Engineer: How does an antibody grip a surface where exposed hydrophobic side chains sit among serines and charged groups? It has to cover the greasy parts without stranding the polar ones. The target here is an anti-sigma factor antagonist from Chromatiaceae, and the binder is an Fv, numbered sequentially along each chain.

Target: MILEHHQQQGVDIVHLPARLVMANSAQAREELKQIIVSGNGKVVVDLSATNFMDSSGLAVIVVALEVAHNMQGDLYLTRMSNTIRALFELTRLHTVFQIFDDPASAIEAYQ

Starting design: VH: QVQLVQSGAEVKKPGASVKVSCKAFGYTFTDYYIHWVRQAPGQGLEWVGWIDPEEGVTNYAQKFQGRVTMTRDTSISTAYMELSRLRSDDTAVYYCAREIFLFVDEDIWGQGTMVTVSS VL: DIQMTQSPSSVSASVGDRVTIACRASESIYFFLNWYQQRPGKAPQLLIYAASNLHSGVPSRFSGSGSGTDFTLTINSLQPEDFATYYCQQLMDDPLTFGGGTKLEIK

In silico complex, binder last:
């Protein structure tokens, strides 16, 4: 498994690896999908360890949001580096996801 | 300036191998995947595979699995693509291209390497 | 594999015309699609990334639209330098397949 996962206050919290790229994106997509469908659709993705992402990595996050939405849930992002945040802004993903500076705020938004 | 410079044209006989080089300038070579794309004369673009220069991990289109090997030498910022057991239908221009992260990266392709396979 | 179908395979047009080129994916690729221009004897050059965003230095007469499976490249008021071959490419999953290309020729 390449995703670290735990639950807090009824929310699934998933930590992405340092690099989310073509080499590991298929595995990451399946792991994240299984985490979401096994839960209640309240998901927070933590990018504090992530410093590198390509288009396949972005697709993992976009597909996961759709999975969460199909469960009447959502997927929040937290702790993005400036580089990753710039990537999301230029691809307009910042308009698609709710983004929080810290995990506590993201978890509270589900309460 | 950011650029990719490829080795020169090659003429090969069927059954031989060819190794094309792609040298990176002006950016951190290990930060970006290198993709290889080919184009037969008068035909469209065909994706061959990628290499992660940092880890050396590769992925190839199924069509080339078992015949293509992508490698790199990080000390000279150079990627390589070797294609073995050449056939006449491997005649193409072979491009290397740096992976584009949708927004921050300049679109960078090598100039192309013509590989001609003829008896 | 995700198949990319481009149409038309060729089009003849005059300077000043508006041209539309279509690209269809065999399954949803969301917005993970690029458009490229290739002039004869040259490497492809990126025109549009993420379906609709102009790459740096690309004239505003180019535009991209679509999401999911159906995508369009539009060129308003064709210029002489626009006569080239255009390719779409999906960036969703390996292999990162290209469309078959659309050759834009001067009438």
């Amino acid at each position: 498994m390449i995703l670290e996962h735990h639950q807090q206050q009824g929310v699934d919290i998933v930590h992405l690896p340092a690099r989310l790229v073509m080499a590991n994106s298929a595995q990451a997509r399946e792991e994240l999908k299984q985490i979401i469908v096994s839960g209640n659709g309240k998901v927070v993705v933590d990018l504090s360890a992530t410093n590198f992402m390509d288009s396949s990595g972005l697709a993992v996050i976009v597909v996961a949001l759709e999975v969460a939405h199909n469960m009447q849930g959502d997927l929040y992002l937290t702790r993005m580096s400036n580089t990753i945040r710039a990537l999301f802004e230029l691809t307009r993903l910042h308009t698609v996801f709710q983004i929080f500076d810290d995990p506590a705020s993201a978890i509270e938004a589900y309460q | 300036q950011v650029q990719l410079v490829q080795s020169g044209a090659e003429v090969k006989k069927p059954g031989a191998s060819v190794k094309v080089s792609c040298k990176a300038f002006g950016y951190t070579f290990t930060d970006y995947y290198i993709h290889w794309v080919r184009q037969a004369p008068g035909q469209g673009l065909e994706w061959v595979g990628w290499i992660d220069p940092e880890e050396g991990v590769t992925n190839y289109a199924q069509k080339f699995q078992g015949r293509v090997t992508m490698t790199r030498d990080t000390s000279i910022s150079t990627a390589y693509m070797e294609l073995s057991r050449l056939r006449s239908d491997d005649t193409a221009v072979y491009y290397c291209a740096r992976e584009i992260f949708l927004f921050v990266d300049e679109d960078i392709w090598g100039q192309g390497t013509m590989v001609t396979v003829s008896s | 594999d995700i198949q990319m179908t481009q149409s038309p395979s060729s089009v003849s047009a005059s300077v000043g015309d508006r041209v539309t080129i279509a690209c269809r994916a065999s399954e949803s690729i969301y917005f993970f699609l690029n458009w490229y221009q290739q002039r004869p004897g040259k490497a492809p050059q990126l025109l549009i990334y993420a379906a609709s965003n102009l790459h740096s230095g690309v004239p505003s007469r180019f535009s991209g639209s679509g999401s999911g499976t159906d995508f369009t490249l539009t060129i308003n008021s064709l210029q002489p330098e626009d006569f080239a071959t255009y390719y779409c490419q999906q960036l969703m999953d390996d292999p990162l397949t290209f469309g078959g290309g659309t050759k834009l020729e001067i009438k």

Analyst: Every structure and binding effect discussed here is computed, and none is measured.

Engineer: Heavy-chain E99 lies against target M22 and the like-charged D54, while light-chain M92 rests on target A59. Is heavy-chain E99N + light-chain M92A favourable or unfavourable for binding?

Analyst: Unfavourable, by prediction, so the start remains the running best. No reliable pose emerges. Shortening the methionine may cost more than removing the charge repulsion gains, but the effects cannot be separated.

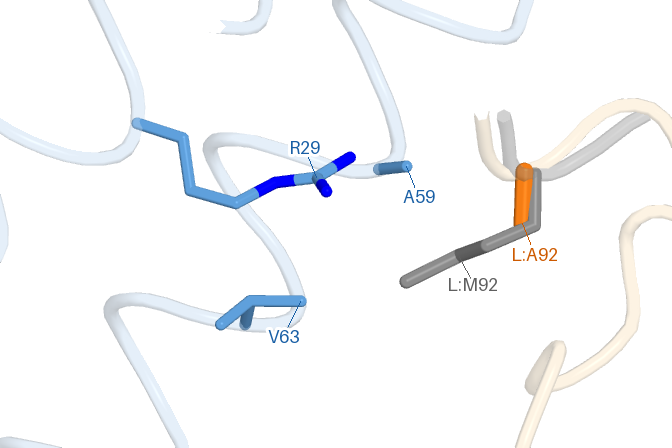
Light-chain M92A near target R29, A59 and V63, with the old side chain gray, the new one orange and target residues blue. Only one of the repeated predictions is pictured each time, with dashes for its possible hydrogen bonds; the text goes by what most predictions agree on, which may be fewer bonds.

Engineer: Light-chain Y49, in the framework, grazes target L90, and light-chain D94 in CDR-L3 grazes target M22. What would you expect Y49V + D94R to do to binding?

Analyst: Probably weaken it, so neither is kept. The mutant has no dependable placement, and such faint original contacts do not explain the loss.

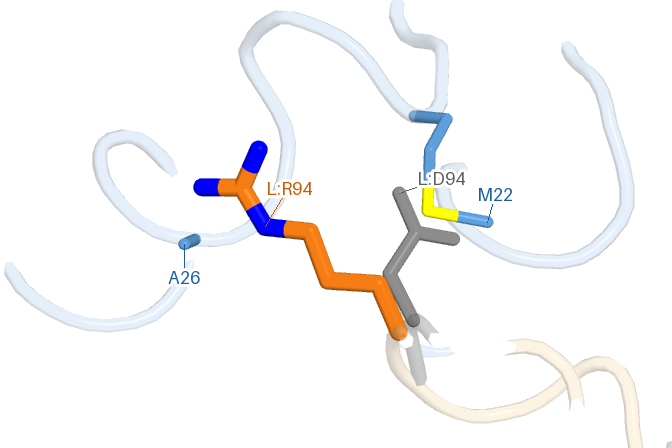
Light-chain D94R beside target M22 and A26.

Engineer: Light-chain L91 touches target S55 and hydrogen-bonds to it through the backbone, while light-chain M92 meets target A59. Is L91Q + M92Y worth synthesizing for tighter binding?

Analyst: No, it is predicted to bind worse, and the start stands. Its pose is uncertain. Perhaps the new amide or hydroxyl is buried without a suitable partner.

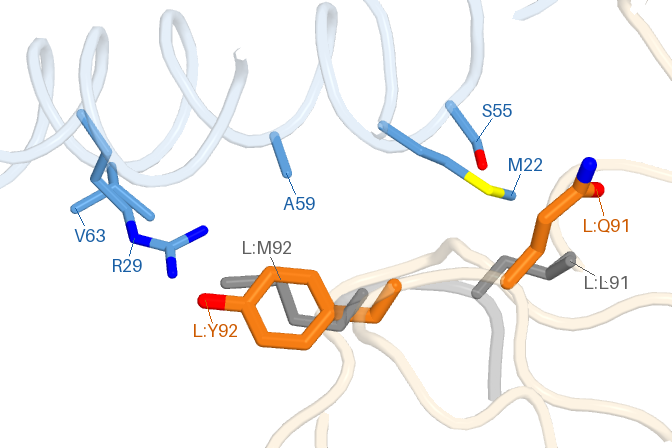
Light-chain L91Q + M92Y with target R29, S55, A59 and V63.

Engineer: Heavy-chain Y33 in CDR-H1 sits on target V21 and M22. Heavy-chain I100 in CDR-H3 has no consistent contact. Is Y33F + I100V favourable or unfavourable?

Analyst: Strongly favourable in the prediction, and it becomes the running best. Heavy-chain F33 keeps both contacts and adds target A23, while heavy-chain V100 still makes no lasting contact. Shedding the hydroxyl plausibly suits this nonpolar target loop, though the valine could contribute by shaping CDR-H3.

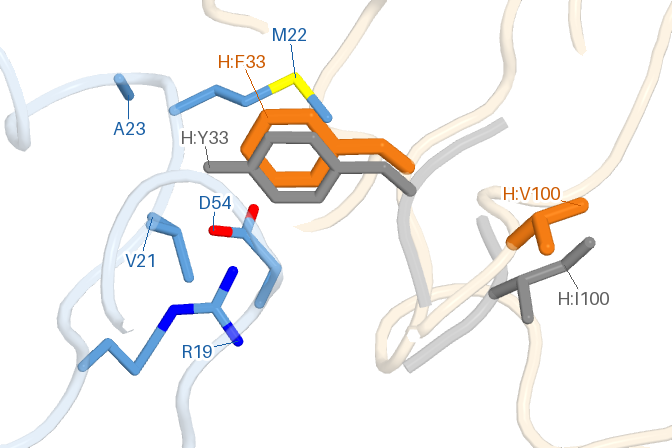
Heavy-chain Y33F + I100V with target V21, M22 and A23.

Engineer: On that design, light-chain Y49 skims target L90, and light-chain L91 keeps its backbone bond to target S55. What should Y49N + L91F do to binding?

Analyst: The prediction is a large weakening, so both are dropped. No convincing complex appears. A rigid ring might crowd target S55, or losing the framework tyrosine might unsettle nearby loops.

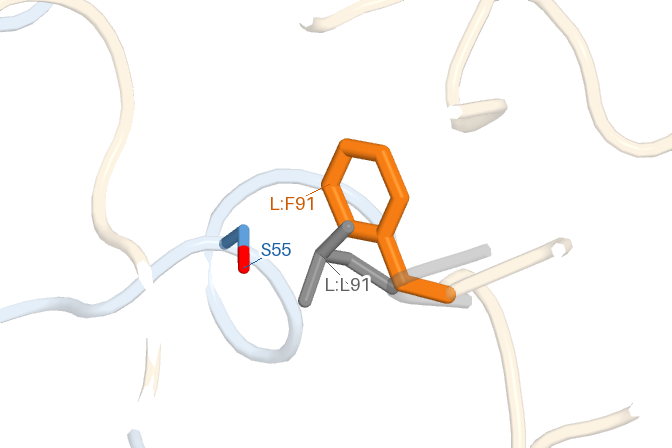
Light-chain L91F beside target S55.

Engineer: Light-chain L91E + M92A replaces the residues bonded to target S55 and resting on target A59. Is it worth making?

Analyst: No, its modelled binding is far worse, and the running best holds. Without a trustworthy pose, I can only infer that alanine gives up packing and glutamate may place its charge poorly.

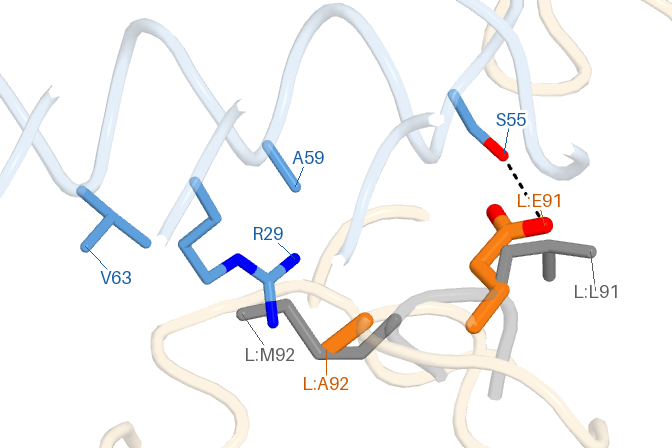
Light-chain L91E + M92A with target R29, S55, A59 and V63.

Engineer: Heavy-chain F33 covers target V21, M22 and A23, and heavy-chain F103 in CDR-H3 meets target L87 and L90. Is F33Y + F103Y favourable or unfavourable?

Analyst: Unfavourable as computed, so both phenylalanines stay. Heavy-chain Y33 loses target A23, heavy-chain Y103 trades target L87 for T91, and heavy-chain E99 stops packing against target D54. This fits a preference for a ring without a hydroxyl at heavy-chain 33, although the other substitution may share the blame.

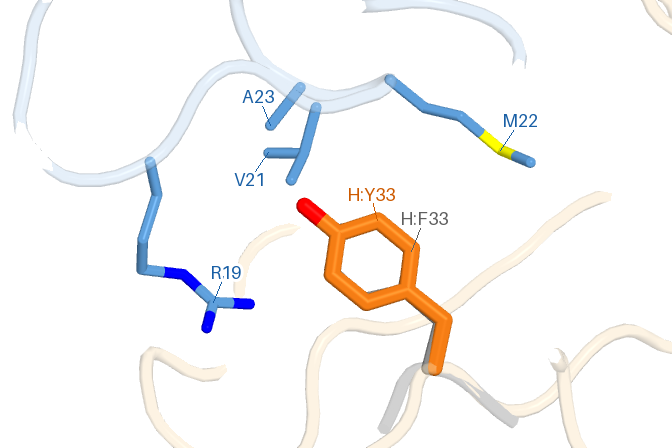
Heavy-chain F33Y with target R19, V21, M22 and A23.

Engineer: Light-chain Y30 in CDR-L1 lies across target V62, V63 and E66, hydrogen-bonding to the glutamate. Light-chain N53 in CDR-L2 brushes target L90 and R92. What do you expect from Y30R + N53D?

Analyst: Much weaker predicted binding, so neither carries forward. The pose is unresolved. Arginine could in principle pair with target E66, but probably cannot replace a ring that also covers the valines.

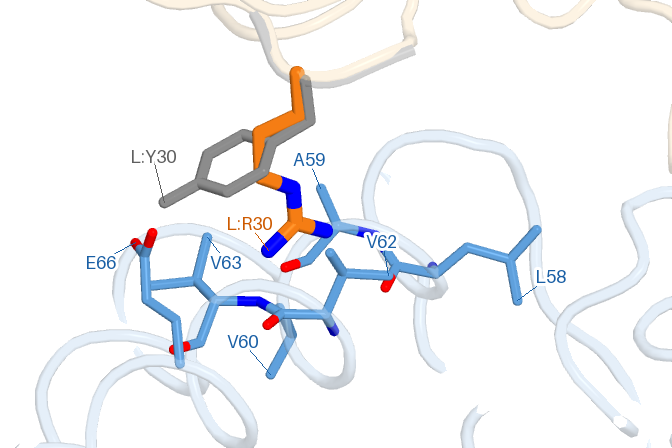
Light-chain Y30R, overlaid on the earlier design's pose, with target V62, V63 and E66.

Engineer: Heavy-chain F33L + light-chain Y30T changes the ring on target V21, M22 and A23 and the ring on target V62, V63 and E66. Is it worth synthesizing?

Analyst: No, it is expected to bind far worse, so both rings remain. The mutant cannot be placed reliably. Smaller side chains likely cover these patches less well, though either substitution could dominate.

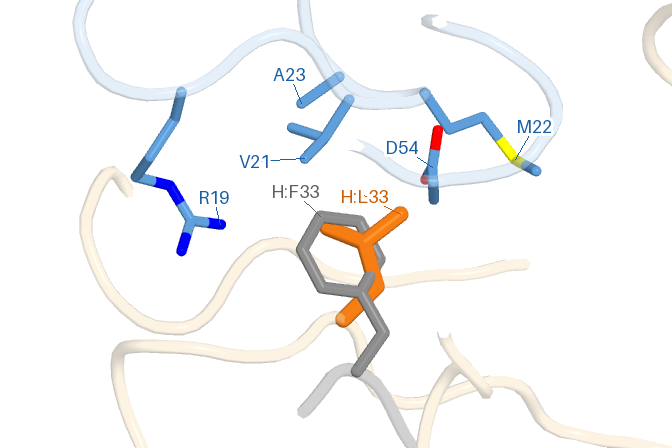
Heavy-chain F33L with target V21, M22 and A23.

Engineer: Light-chain L91 still has its backbone bond to target S55, and light-chain M92 its contact with target A59. Is L91D + M92F favourable or unfavourable?

Analyst: Strongly favourable by prediction, making it the running best. Light-chain D91 keeps the backbone bond and adds packing and another hydrogen bond to target S55. Light-chain F92 spreads over target R29, A59 and V63, with a backbone bond to the arginine. Heavy-chain E99 loses target M22.

Short aspartate seems to reach the serine neatly, while phenylalanine covers more helix surface. The similar L91Q + M92Y fares worse, so exact length and polarity appear to matter, but neither substitution is tested alone.

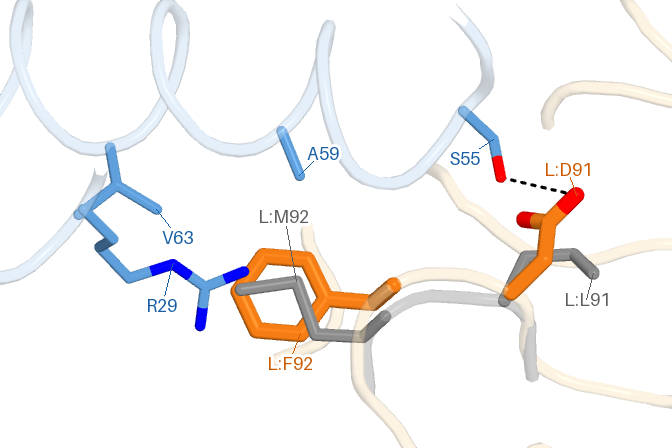
Light-chain L91D + M92F with target R29, S55, A59 and V63.

Engineer: Heavy-chain F103 contacts target L87 and L90, and light-chain D94 now leans on target M22. What would heavy-chain F103G + light-chain D94E do to binding?

Analyst: It is predicted to weaken it, so neither is adopted. The glycine has no stable contact, and the glutamate only skims target M22. Heavy-chain E99 regains that methionine, but heavy-chain D52 loses its salt bridge to target R19, and light-chain D91 its packing on target S55. These scattered changes suggest a shift of the whole interface in this mutant.

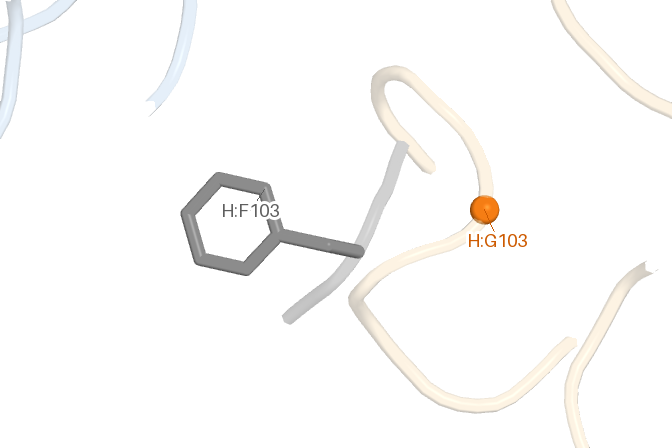
Heavy-chain F103G, with the old binder overlaid on the new pose and no target residue near enough to draw.

Engineer: Light-chain N53 brushes target L90 and R92, while light-chain P95 in CDR-L3 has no regular contact. Is N53L + P95T worth making for tighter binding?

Analyst: Yes, likely so: predicted binding improves, and this becomes the running best. Light-chain L53 only grazes target L90 and T91, and light-chain T95 makes no steady contact. Heavy-chain E99 regains target M22, while light-chain L96 loses it and light-chain D93 loses its salt bridge to target R29. The contacts do not explain the gain. Replacing proline might let the loop settle differently.

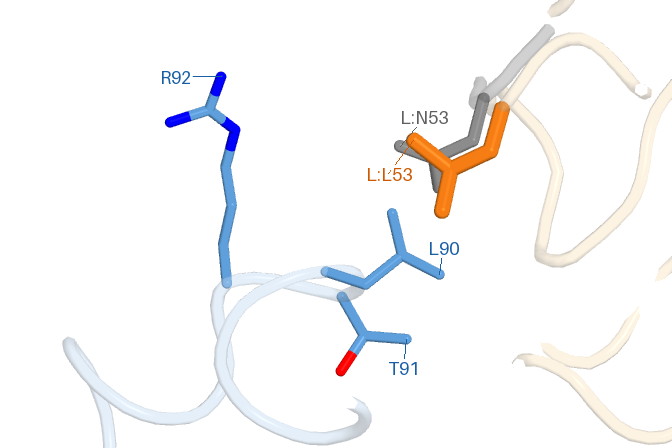
Light-chain N53L near target L90, T91 and R92.

Engineer: Light-chain D93 now just brushes target M22, R29 and S56, and light-chain D94 rests on target M22. Is D93T + D94E favourable or unfavourable?

Analyst: Neither; it looks neutral in the prediction, and the running best stays. The threonine skims target R29 and S56, and the glutamate keeps target M22. With the salt bridge already gone, the charge at light-chain 93 seems dispensable.

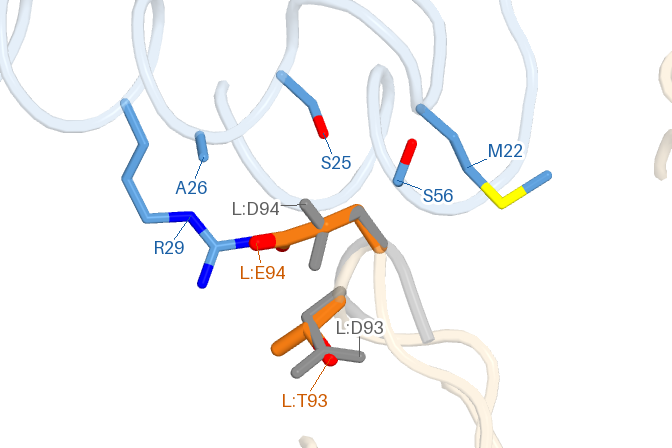
Light-chain D93T + D94E with target M22, R29 and S56.

Engineer: Heavy-chain L102 touches target L87, and heavy-chain F103 now touches target T83 and L87. What should L102I + F103G do to binding?

Analyst: Probably nothing, as modelled, so it is not carried forward. The glycine merely grazes target L90, but the isoleucine reaches target S55, L87 and T91, and light-chain L96 regains target M22. That packing may offset the missing ring.

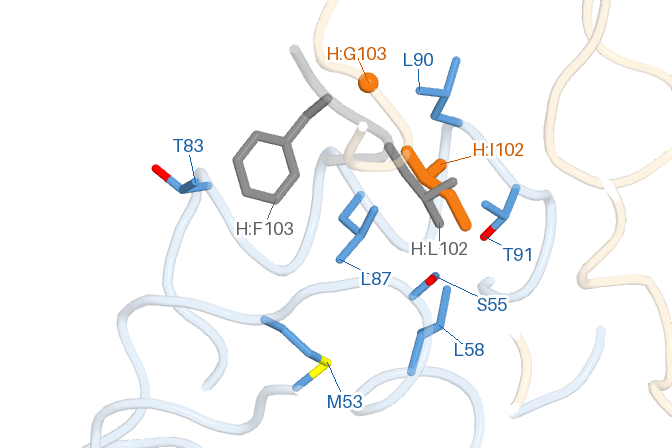
Heavy-chain L102I + F103G with target S55, T83, L87, L90 and T91.

Engineer: With heavy-chain L102 on target L87 and light-chain D94 on target M22, is heavy-chain L102I + light-chain D94E worth synthesizing?

Analyst: Probably not; computed binding looks unchanged, and neither is kept. The isoleucine holds target L87, while the glutamate lightly touches target M22 and A26. Both substitutions preserve side-chain character, which may explain the tolerance.

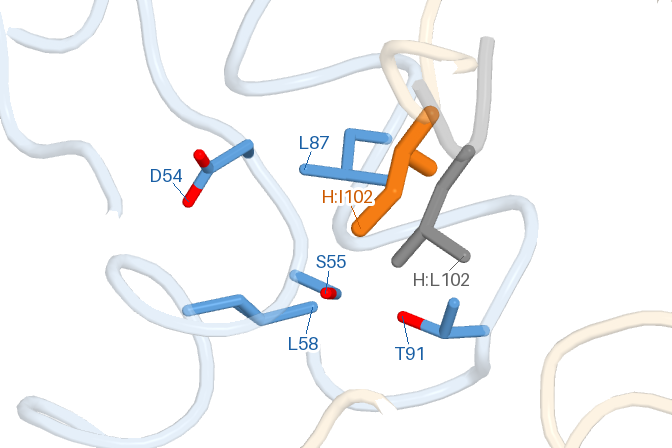
Heavy-chain L102I with target S55, L58, L87 and T91.

Engineer: Which design comes out best overall?

Analyst: The one carrying heavy-chain Y33F + I100V and light-chain N53L + L91D + M92F + P95T. It is predicted to bind far better than the start, with a confidently modelled interface.

Final design: VH: QVQLVQSGAEVKKPGASVKVSCKAFGYTFTDYFIHWVRQAPGQGLEWVGWIDPEEGVTNYAQKFQGRVTMTRDTSISTAYMELSRLRSDDTAVYYCAREVFLFVDEDIWGQGTMVTVSS VL: DIQMTQSPSSVSASVGDRVTIACRASESIYFFLNWYQQRPGKAPQLLIYAASLLHSGVPSRFSGSGSGTDFTLTINSLQPEDFATYYCQQDFDDTLTFGGGTKLEIK

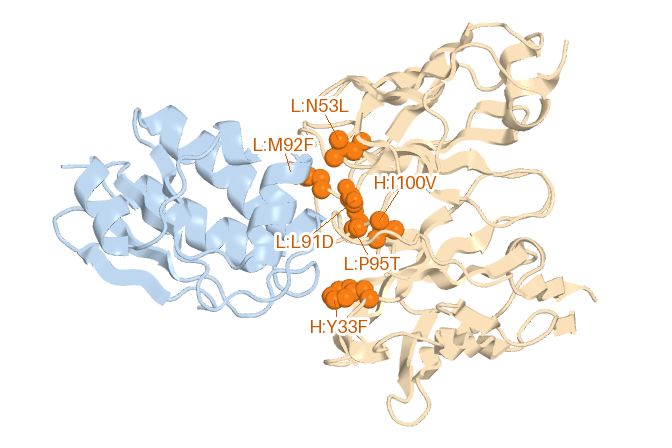
The final complex, with the target pale blue, the binder pale orange and side chains that differ from the start as orange spheres.

Engineer: What does this target want from a binder?

Analyst: The predictions favour aromatic cover on two patches. Heavy-chain F33, H35 and W50 gather around target M22 and its loop, with phenylalanine apparently preferred at 33. Light-chain Y30, F31, F32 and F92 cover the helix around target A59, V62 and V63. Polar partners complete the fit: light-chain D91 with target S55, light-chain Y30 with target E66, and heavy-chain D52 with target R19.

Near target L87, hydrophobic contact from heavy-chain 102 and 103 can be rearranged, and light-chain 93 and 94 tolerate modest changes. The predictions disfavour mutants that remove the rings at heavy-chain 33 or light-chain 30. In the light chain, they also disfavour those with glutamine, glutamate or phenylalanine at 91, alanine or tyrosine at 92, or arginine at 94. All these substitutions come in pairs, so the evidence best supports keeping the favoured pairs together.